Interviewer: The target is a bacterial protein known as Conserved domain protein.

Target sequence: MSEQALKVVIDEELCKQCELCVAICPMHVLRISSKINSKGFHPAELFDNDKCISCGFCAMTCPERAIAVYKPEVEKA

Starting minibinder: SMEEMKEIARIMKAYMIAYMRLYGPPSGEEMYEHGKALFELLQEKEIRRRFLKIMGGEKDADKLSDEQLKKILKKYKEVVKEYAPEFLQ

Modelled complex:
């Protein structure tokens, strides 16, 4: 049983739907989801993991620091 | 501000598109280092202004011409060389 590890993980409760991560993504793999968090925002989501290159631009630009970016061999620090 | 962050995001996306179109896709590690340097430099309003001038008021980096994209790459090299040359080595 194998699951594809997500290269971008967004903390849905911290996201305030600013859309900066969507705007900065050069591969166009992020979108605003249909989910609603407890504060009424639609959090961003990764919808095409294969095209993501783990560049980290989305995490750099997120004002809420809600985004973690992982490479295929990820070390958590 | 949010408008400044939107400017930064548009510029960074334009840089990556230009890079990929001219040089092919980089590794994530390579792009992270270039992106980090650019992101830090773009905190300065004057530097953002230089890139935005090249973009000609275009807010969608996907619509930039090849000429604009070439100028974005050239400007990146100039700015990094001036302020953070360690990223060119």
């Amino acid at each position: 049983m194998s699951e594809q590890a997500l290269k971008v993980v967004i903390d849905e409760e911290l996201c305030k739907q600013c859309e900066l991560c969507v705007a900065i993504c050069p591969m166009h793999v992020l979108r605003i989801s249909s989910k609603i968090n407890s504060k009424g925002f639609h959090p961003a989501e990764l919808f095409d993991n294969d095209k993501c290159i783990s560049c980290g631009f989305c995490a750099m630009t997120c004002p809420e620091r809600a985004i973690a970016v992982y490479k295929p061999e990820v070390e958590k620090a | 501000s949010m408008e400044e962050m939107k400017e930064i995001a548009r510029i960074m996306k334009a840089y990556m598109i230009a890079y990929m179109r001219l040089y092919g896709p980089p590794s994530g590690e390579e792009m992270y280092e270039h992106g980090k340097a650019l992101f830090e430099l773009l905190q300065e309003k004057e530097i953002r202004r230089r890139f935005l001038k090249i973009m000609g008021g275009e807010k969608d980096a996907d619509k930039l011409s090849d000429e604009q994209l070439k100028k974005i790459l050239k400007k990146y090299k100039e700015v990094v060389k001036e302020y953070a040359p360690e990223f060119l080595q």

Designer: All structures and binding effects here are a model's predictions, presumably reasonable ones, and none has been measured.

Interviewer: Does the binder change M16A leave binding unchanged?

Designer: No, predicted binding goes up. In the binder's first helix, M16 lies against the target's P26, I53 and F57. Alanine still touches P26 and F57, while the binder's M31 takes over the contact with I53. A shorter side chain may let the helices settle more closely against this hydrophobic patch. This mutant becomes the template, the design on which further changes are made.

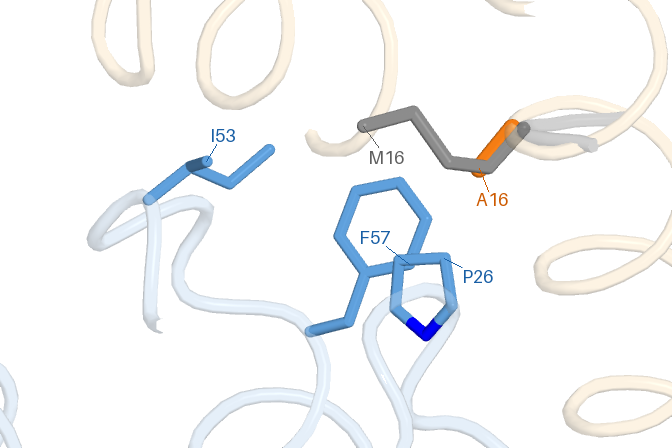
M16A beside the target's P26, I53 and F57, with the old side chain gray, the new one orange and target residues blue. Dashes in these pictures mark polar contacts in a single prediction; only those that persist from model to model count as bonds in the text.

Interviewer: Is Y32R with D62P harmful or helpful?

Designer: Harmful, the model suggests. In the second helix, Y32 rests on the target's C55 and M60. Arginine keeps C55 and hydrogen-bonds to the target's S54 backbone, but leaves M60. In a binder loop, proline cannot replace the hydrogen bond from D62 to the target's H28, and the binder's K13 loses its own bond to that histidine. Either change could be responsible, and neither is kept.

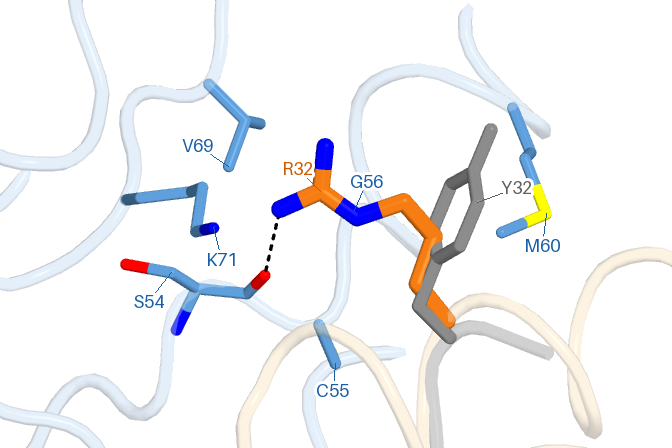
Y32R with the target's S54, C55 and M60.

Interviewer: What verdict would you give K6F with G28S?

Designer: Favourable; predicted binding goes up. In the first helix, K6 touches only the target's L20, whereas phenylalanine spreads across E19, L20 and A23. In the second, G28 hardly meets the target, but serine sits against its S54 and P72. The binder's A9 also gains the target's A23, and K13 gains C25, although M31 lets go of I53. Both changes plausibly fill unused space, so they share the credit and enter the template together.

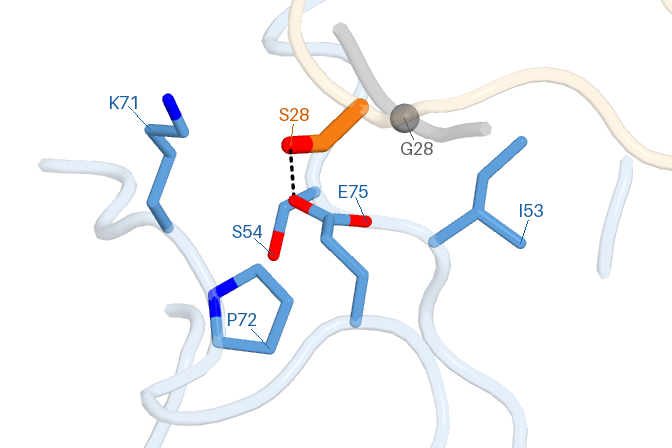
G28S near the target's I53, S54 and P72.

Interviewer: Can the mutant with K13N and F39L out-bind the template?

Designer: No, it is predicted to fall short. The first helix's K13 stretches along the target's I24, C25, P26 and H28, hydrogen-bonding to the histidine. Asparagine bonds to the target backbone from A23 to C25 but reaches neither P26 nor H28. In the second helix, leucine keeps F39's contact with the target's M60. I suspect the lost reach at position 13, though the pairing prevents certainty. The template stands.

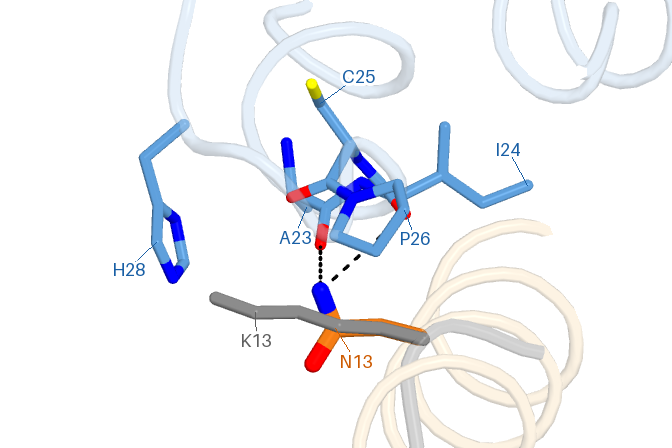
K13N beside the target's stretch from A23 to H28.

Interviewer: Suppose I say G35K with F39M would impair recognition of the target. True?

Designer: True, and severely, in the prediction. G35, in the second helix, only grazes the target's F57 and M60. Lysine presses against both and bonds to the backbone of the target's C55, while methionine at 39 touches M60 and T61. Meanwhile, the binder's S28 loses the target's S54, and M31 loses C55. A long, charged side chain in that tight hydrophobic space may displace the helix. Both changes are dropped.

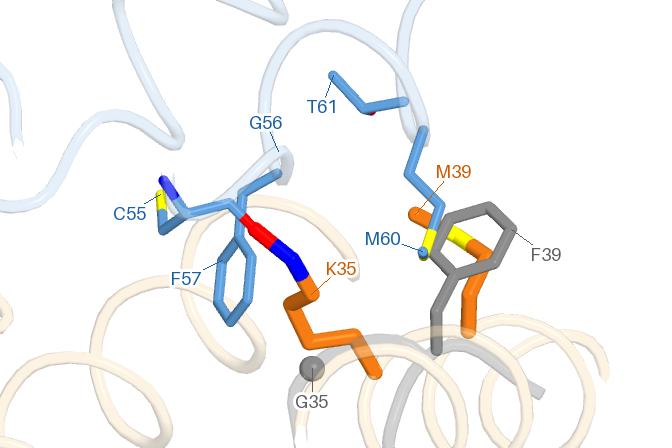
G35K and F39M with the target's C55, F57, M60 and T61.

Interviewer: Does combining A9F and Y32M leave binding where it is?

Designer: No, computed binding falls sharply. In the template, A9 on the first helix nestles against the target's A23 and I24, and Y32 covers its C55 and M60. The model cannot place this mutant reliably, so there are no new contacts to interpret. A phenyl ring may be too large for the alanine's niche, but losing the tyrosine could also matter. The template is retained.

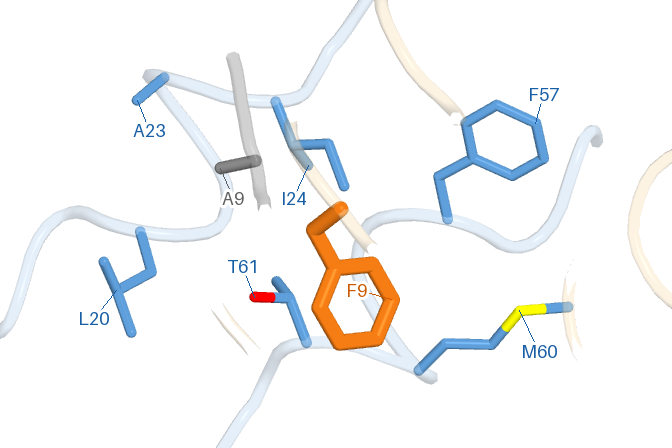
A9F near the target's L20, A23 and I24.

Interviewer: Do A9V and K36W help or harm?

Designer: They are predicted to harm. Valine keeps the alanine's contacts and adds the target's L20 and T61. In the second helix, tryptophan lies against the target's M60, which K36 only brushes. However, the binder's F6 loses the target's E19, and K13 loses C25. The added bulk may ease neighbouring residues off the surface, so neither change goes forward.

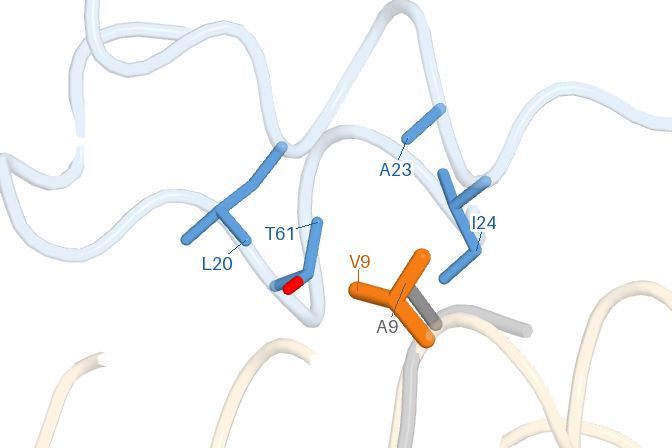
A9V among the target's L20, A23, I24 and T61.

Interviewer: How would you judge E29R with G35D?

Designer: Very unfavourable; expected binding drops steeply, and no dependable bound arrangement emerges. In the template, E29 on the second helix forms a salt bridge with the target's K71. Arginine would bring like charges together there, while aspartate at 35 would put a charge against the target's hydrophobic F57 and M60. Either explanation is plausible, and the mutant is set aside.

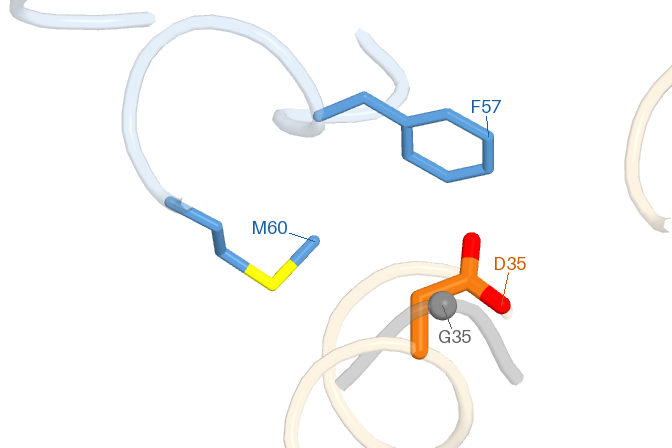
G35D beside the target's F57 and M60.

Interviewer: Can K13T with Y32W beat the template?

Designer: No, the prediction puts it far behind. Threonine bonds to the target backbone at A23 and I24 but gives up lysine's reach to P26 and H28. Tryptophan keeps the tyrosine's contacts with the target's C55 and M60 and adds G56, while the binder's A16 loses the target's F57. As with asparagine, backbone bonds seem a poor trade for the lysine, though tryptophan may contribute to the loss. Neither is adopted.

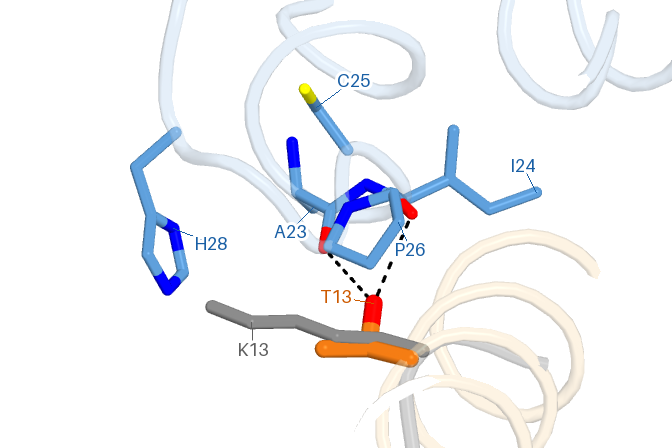
K13T alongside the target's A23, I24, P26 and H28.

Interviewer: S28K with D62Y would weaken recognition. Is that true?

Designer: True; the modelled loss is large. Lysine at 28 keeps the target's P72 but loses S54. Tyrosine at 62 lies against the target's H28 and bonds to its P26 backbone, replacing aspartate's hydrogen bond to the histidine. The binder's K13 also comes away from P26. Tyrosine may crowd that area, or the new lysine may sit poorly near the target's positive K71. The template stays.

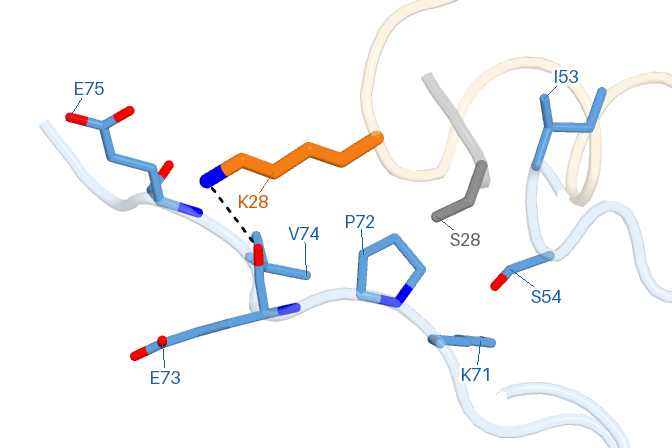
S28K near the target's S54, K71 and P72.

Interviewer: Is binding unaffected by M12W with K13Y?

Designer: No, it is predicted to fall a long way. In the first helix, M12 fits against the target's I24 and F57, right beside K13 and its bond to the target's H28. Adjacent aromatic rings may be too bulky to replace these flexible chains, but the model finds no trustworthy placement to confirm that. These changes are discarded.

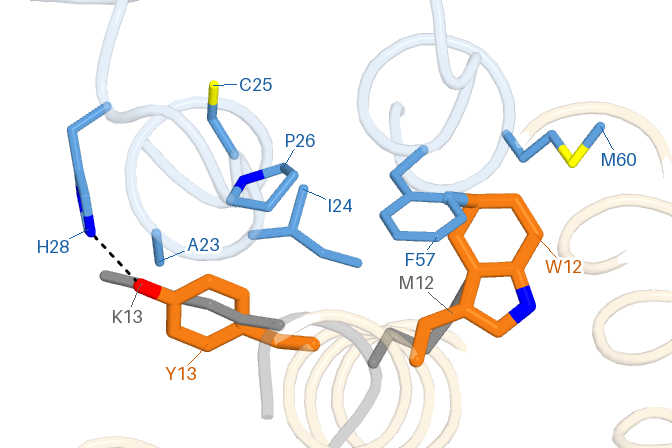
M12W and K13Y with the target's I24, P26, H28 and F57.

Interviewer: Is M31F, on its own, harmful or helpful?

Designer: Harmful, according to the prediction. From the second helix, M31 touches the target's C55 and F57. Phenylalanine keeps C55 but trades F57 for I53, and the binder's Y32 loses C55. The binder's M2 gains the target's C18, evidently without making up the difference. Both side chains are hydrophobic, so methionine's flexible shape probably accounts for its advantage. It remains in the template.

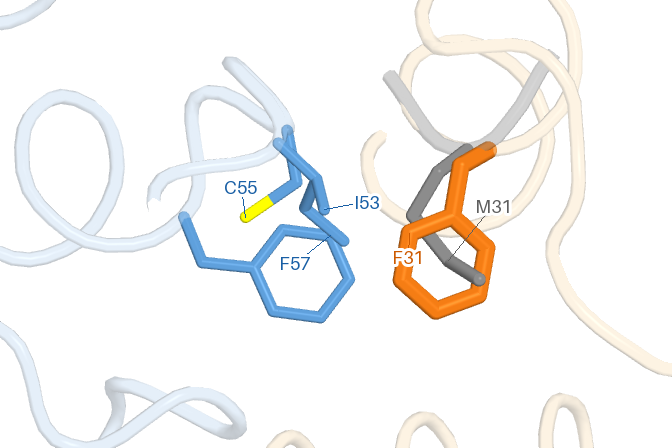
M31F against the target's I53, C55 and F57.

Interviewer: What is your verdict on A9L?

Designer: Strongly unfavourable; predicted binding collapses, and the mutant has no convincing position on the target. With no accompanying change, this result belongs to position 9. The space beside the target's A23 and I24 seems too shallow for leucine, which agrees with the phenylalanine mutant and the milder loss in the valine mutant. Alanine stays.

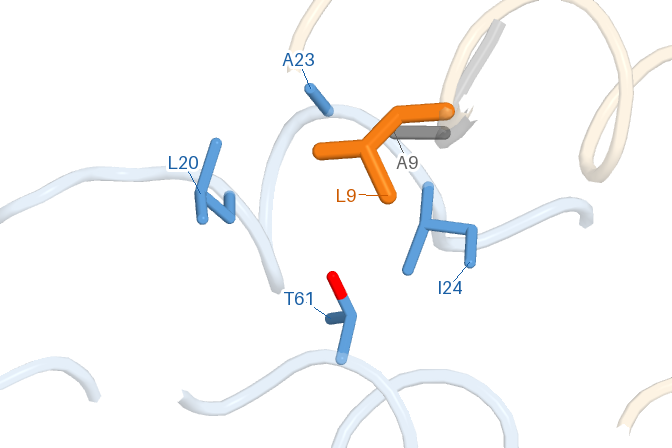
A9L facing the target's L20, A23, I24 and T61.

Interviewer: Can a mutant carrying M5D and A37I outdo the template?

Designer: Yes, in the model it can. Early in the first helix, M5 touches the target's L20 and T61, and aspartate keeps only L20. Position 37, in the second helix, makes no lasting target contact as either alanine or isoleucine. The binder's M2 picks up the target's C18, but the contacts do little to explain the gain. Aspartate can stabilise the start of a helix, and isoleucine might improve the binder's own packing, though both ideas are conjecture. This becomes the template.

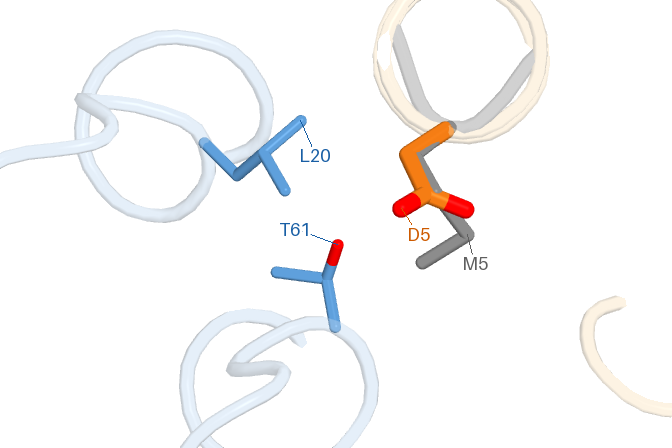
M5D next to the target's L20 and T61.

Interviewer: True or false: E29T with G35T would impair recognition?

Designer: True; recognition is expected to suffer greatly. Threonine at 29 reduces the salt bridge with the target's K71 to a hydrogen bond. Threonine at 35 presses on the target's F57 and M60, and the binder's K13 slips off C25 and P26. Like the lysine and aspartate mutants, this suggests little room at 35, although each carries a second change. Both threonines are rejected.

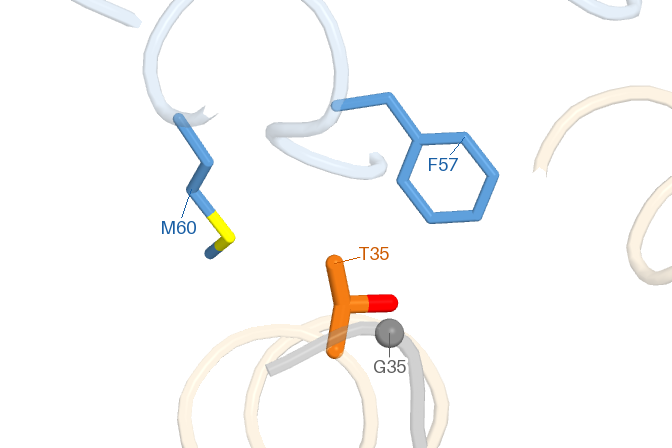
G35T against the target's F57 and M60.

Interviewer: Do M2E and A9P leave binding unchanged?

Designer: Yes, predicted binding is about the same. At the tip of the first helix, glutamate gives up M2's contacts with the target's C18 and L20, and the binder's D5 also leaves L20. Proline at 9 keeps the target's A23 and I24 and adds L20. Proline usually strains a helix, but it is compact, which may suit this niche. The changes could also offset each other. With no clear gain, the template is kept.

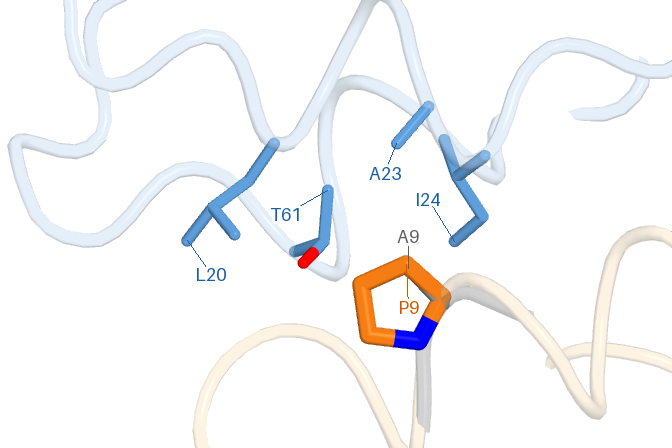
A9P with the target's L20, A23 and I24.

Interviewer: Would K13W help or hurt?

Designer: It would hurt badly, by the prediction. Tryptophan touches the target's P26 and H28 but loses lysine's contacts with I24 and C25 and its hydrogen bond to H28. The binder's D62 also loses its bond to that histidine, and A16 leaves the target's F57. This lone change suggests that the site needs a slender chain with a polar tip, consistent with the other replacements here. Lysine stays.

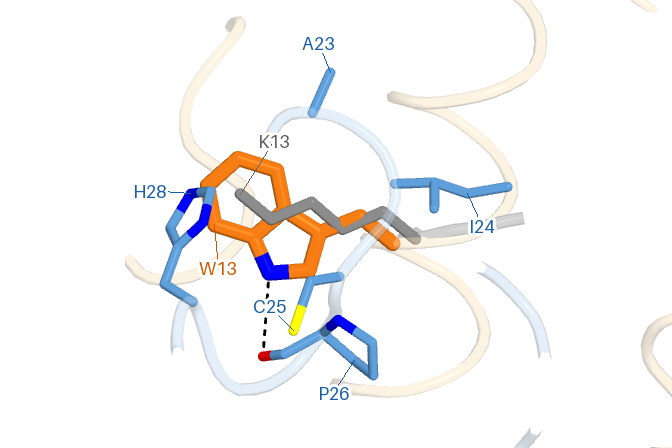
K13W beside the target's I24, C25, P26 and H28.

Interviewer: Which design comes out best overall?

Designer: The template carrying M5D, K6F, M16A, G28S and A37I. It is predicted to bind far better than the starting design, with a confidently modelled interface.

Final sequence: SMEEDFEIARIMKAYAIAYMRLYGPPSSEEMYEHGKILFELLQEKEIRRRFLKIMGGEKDADKLSDEQLKKILKKYKEVVKEYAPEFLQ

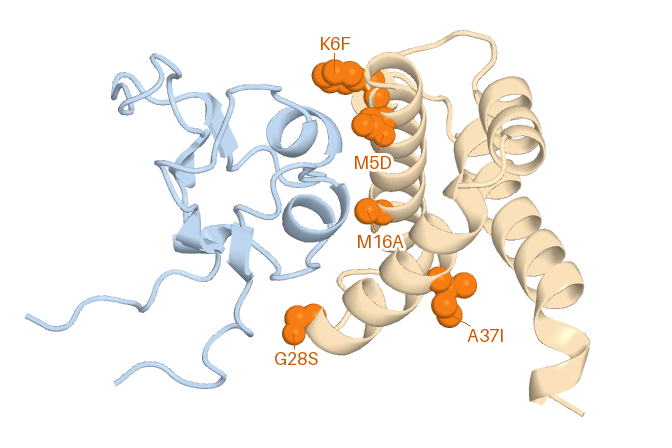
The final complex, with the target pale blue, the binder pale orange and side chains that differ from the start shown as orange spheres.

Interviewer: What does this target want from a binder?

Designer: The predictions favor two helices fitted closely to a largely hydrophobic surface. On the binder's first helix, they favor an aromatic ring at 6 over the target's L20 and A23, a compact residue at 9, methionine at 12 against the target's I24 and F57, and alanine at 16 beside its P26. On the second, they favor serine at 28, flexible methionine at 31, glycine at 35, and Y32 and F39 covering the target's M60.

The favored polar links run from the binder's K13 and D62 to the target's H28, and from the binder's E29 to the target's K71. The evidence is firmest at binder positions 9, 13, 16 and 31, where changes appear alone; elsewhere it rests on pairs or contacts.

The predictions argue against bulk at 9 or 35, a rigid ring at 31, short or aromatic replacements for K13, and giving up the acids at 29 and 62. An added contact seems worth having only when the neighbouring residues keep their fit.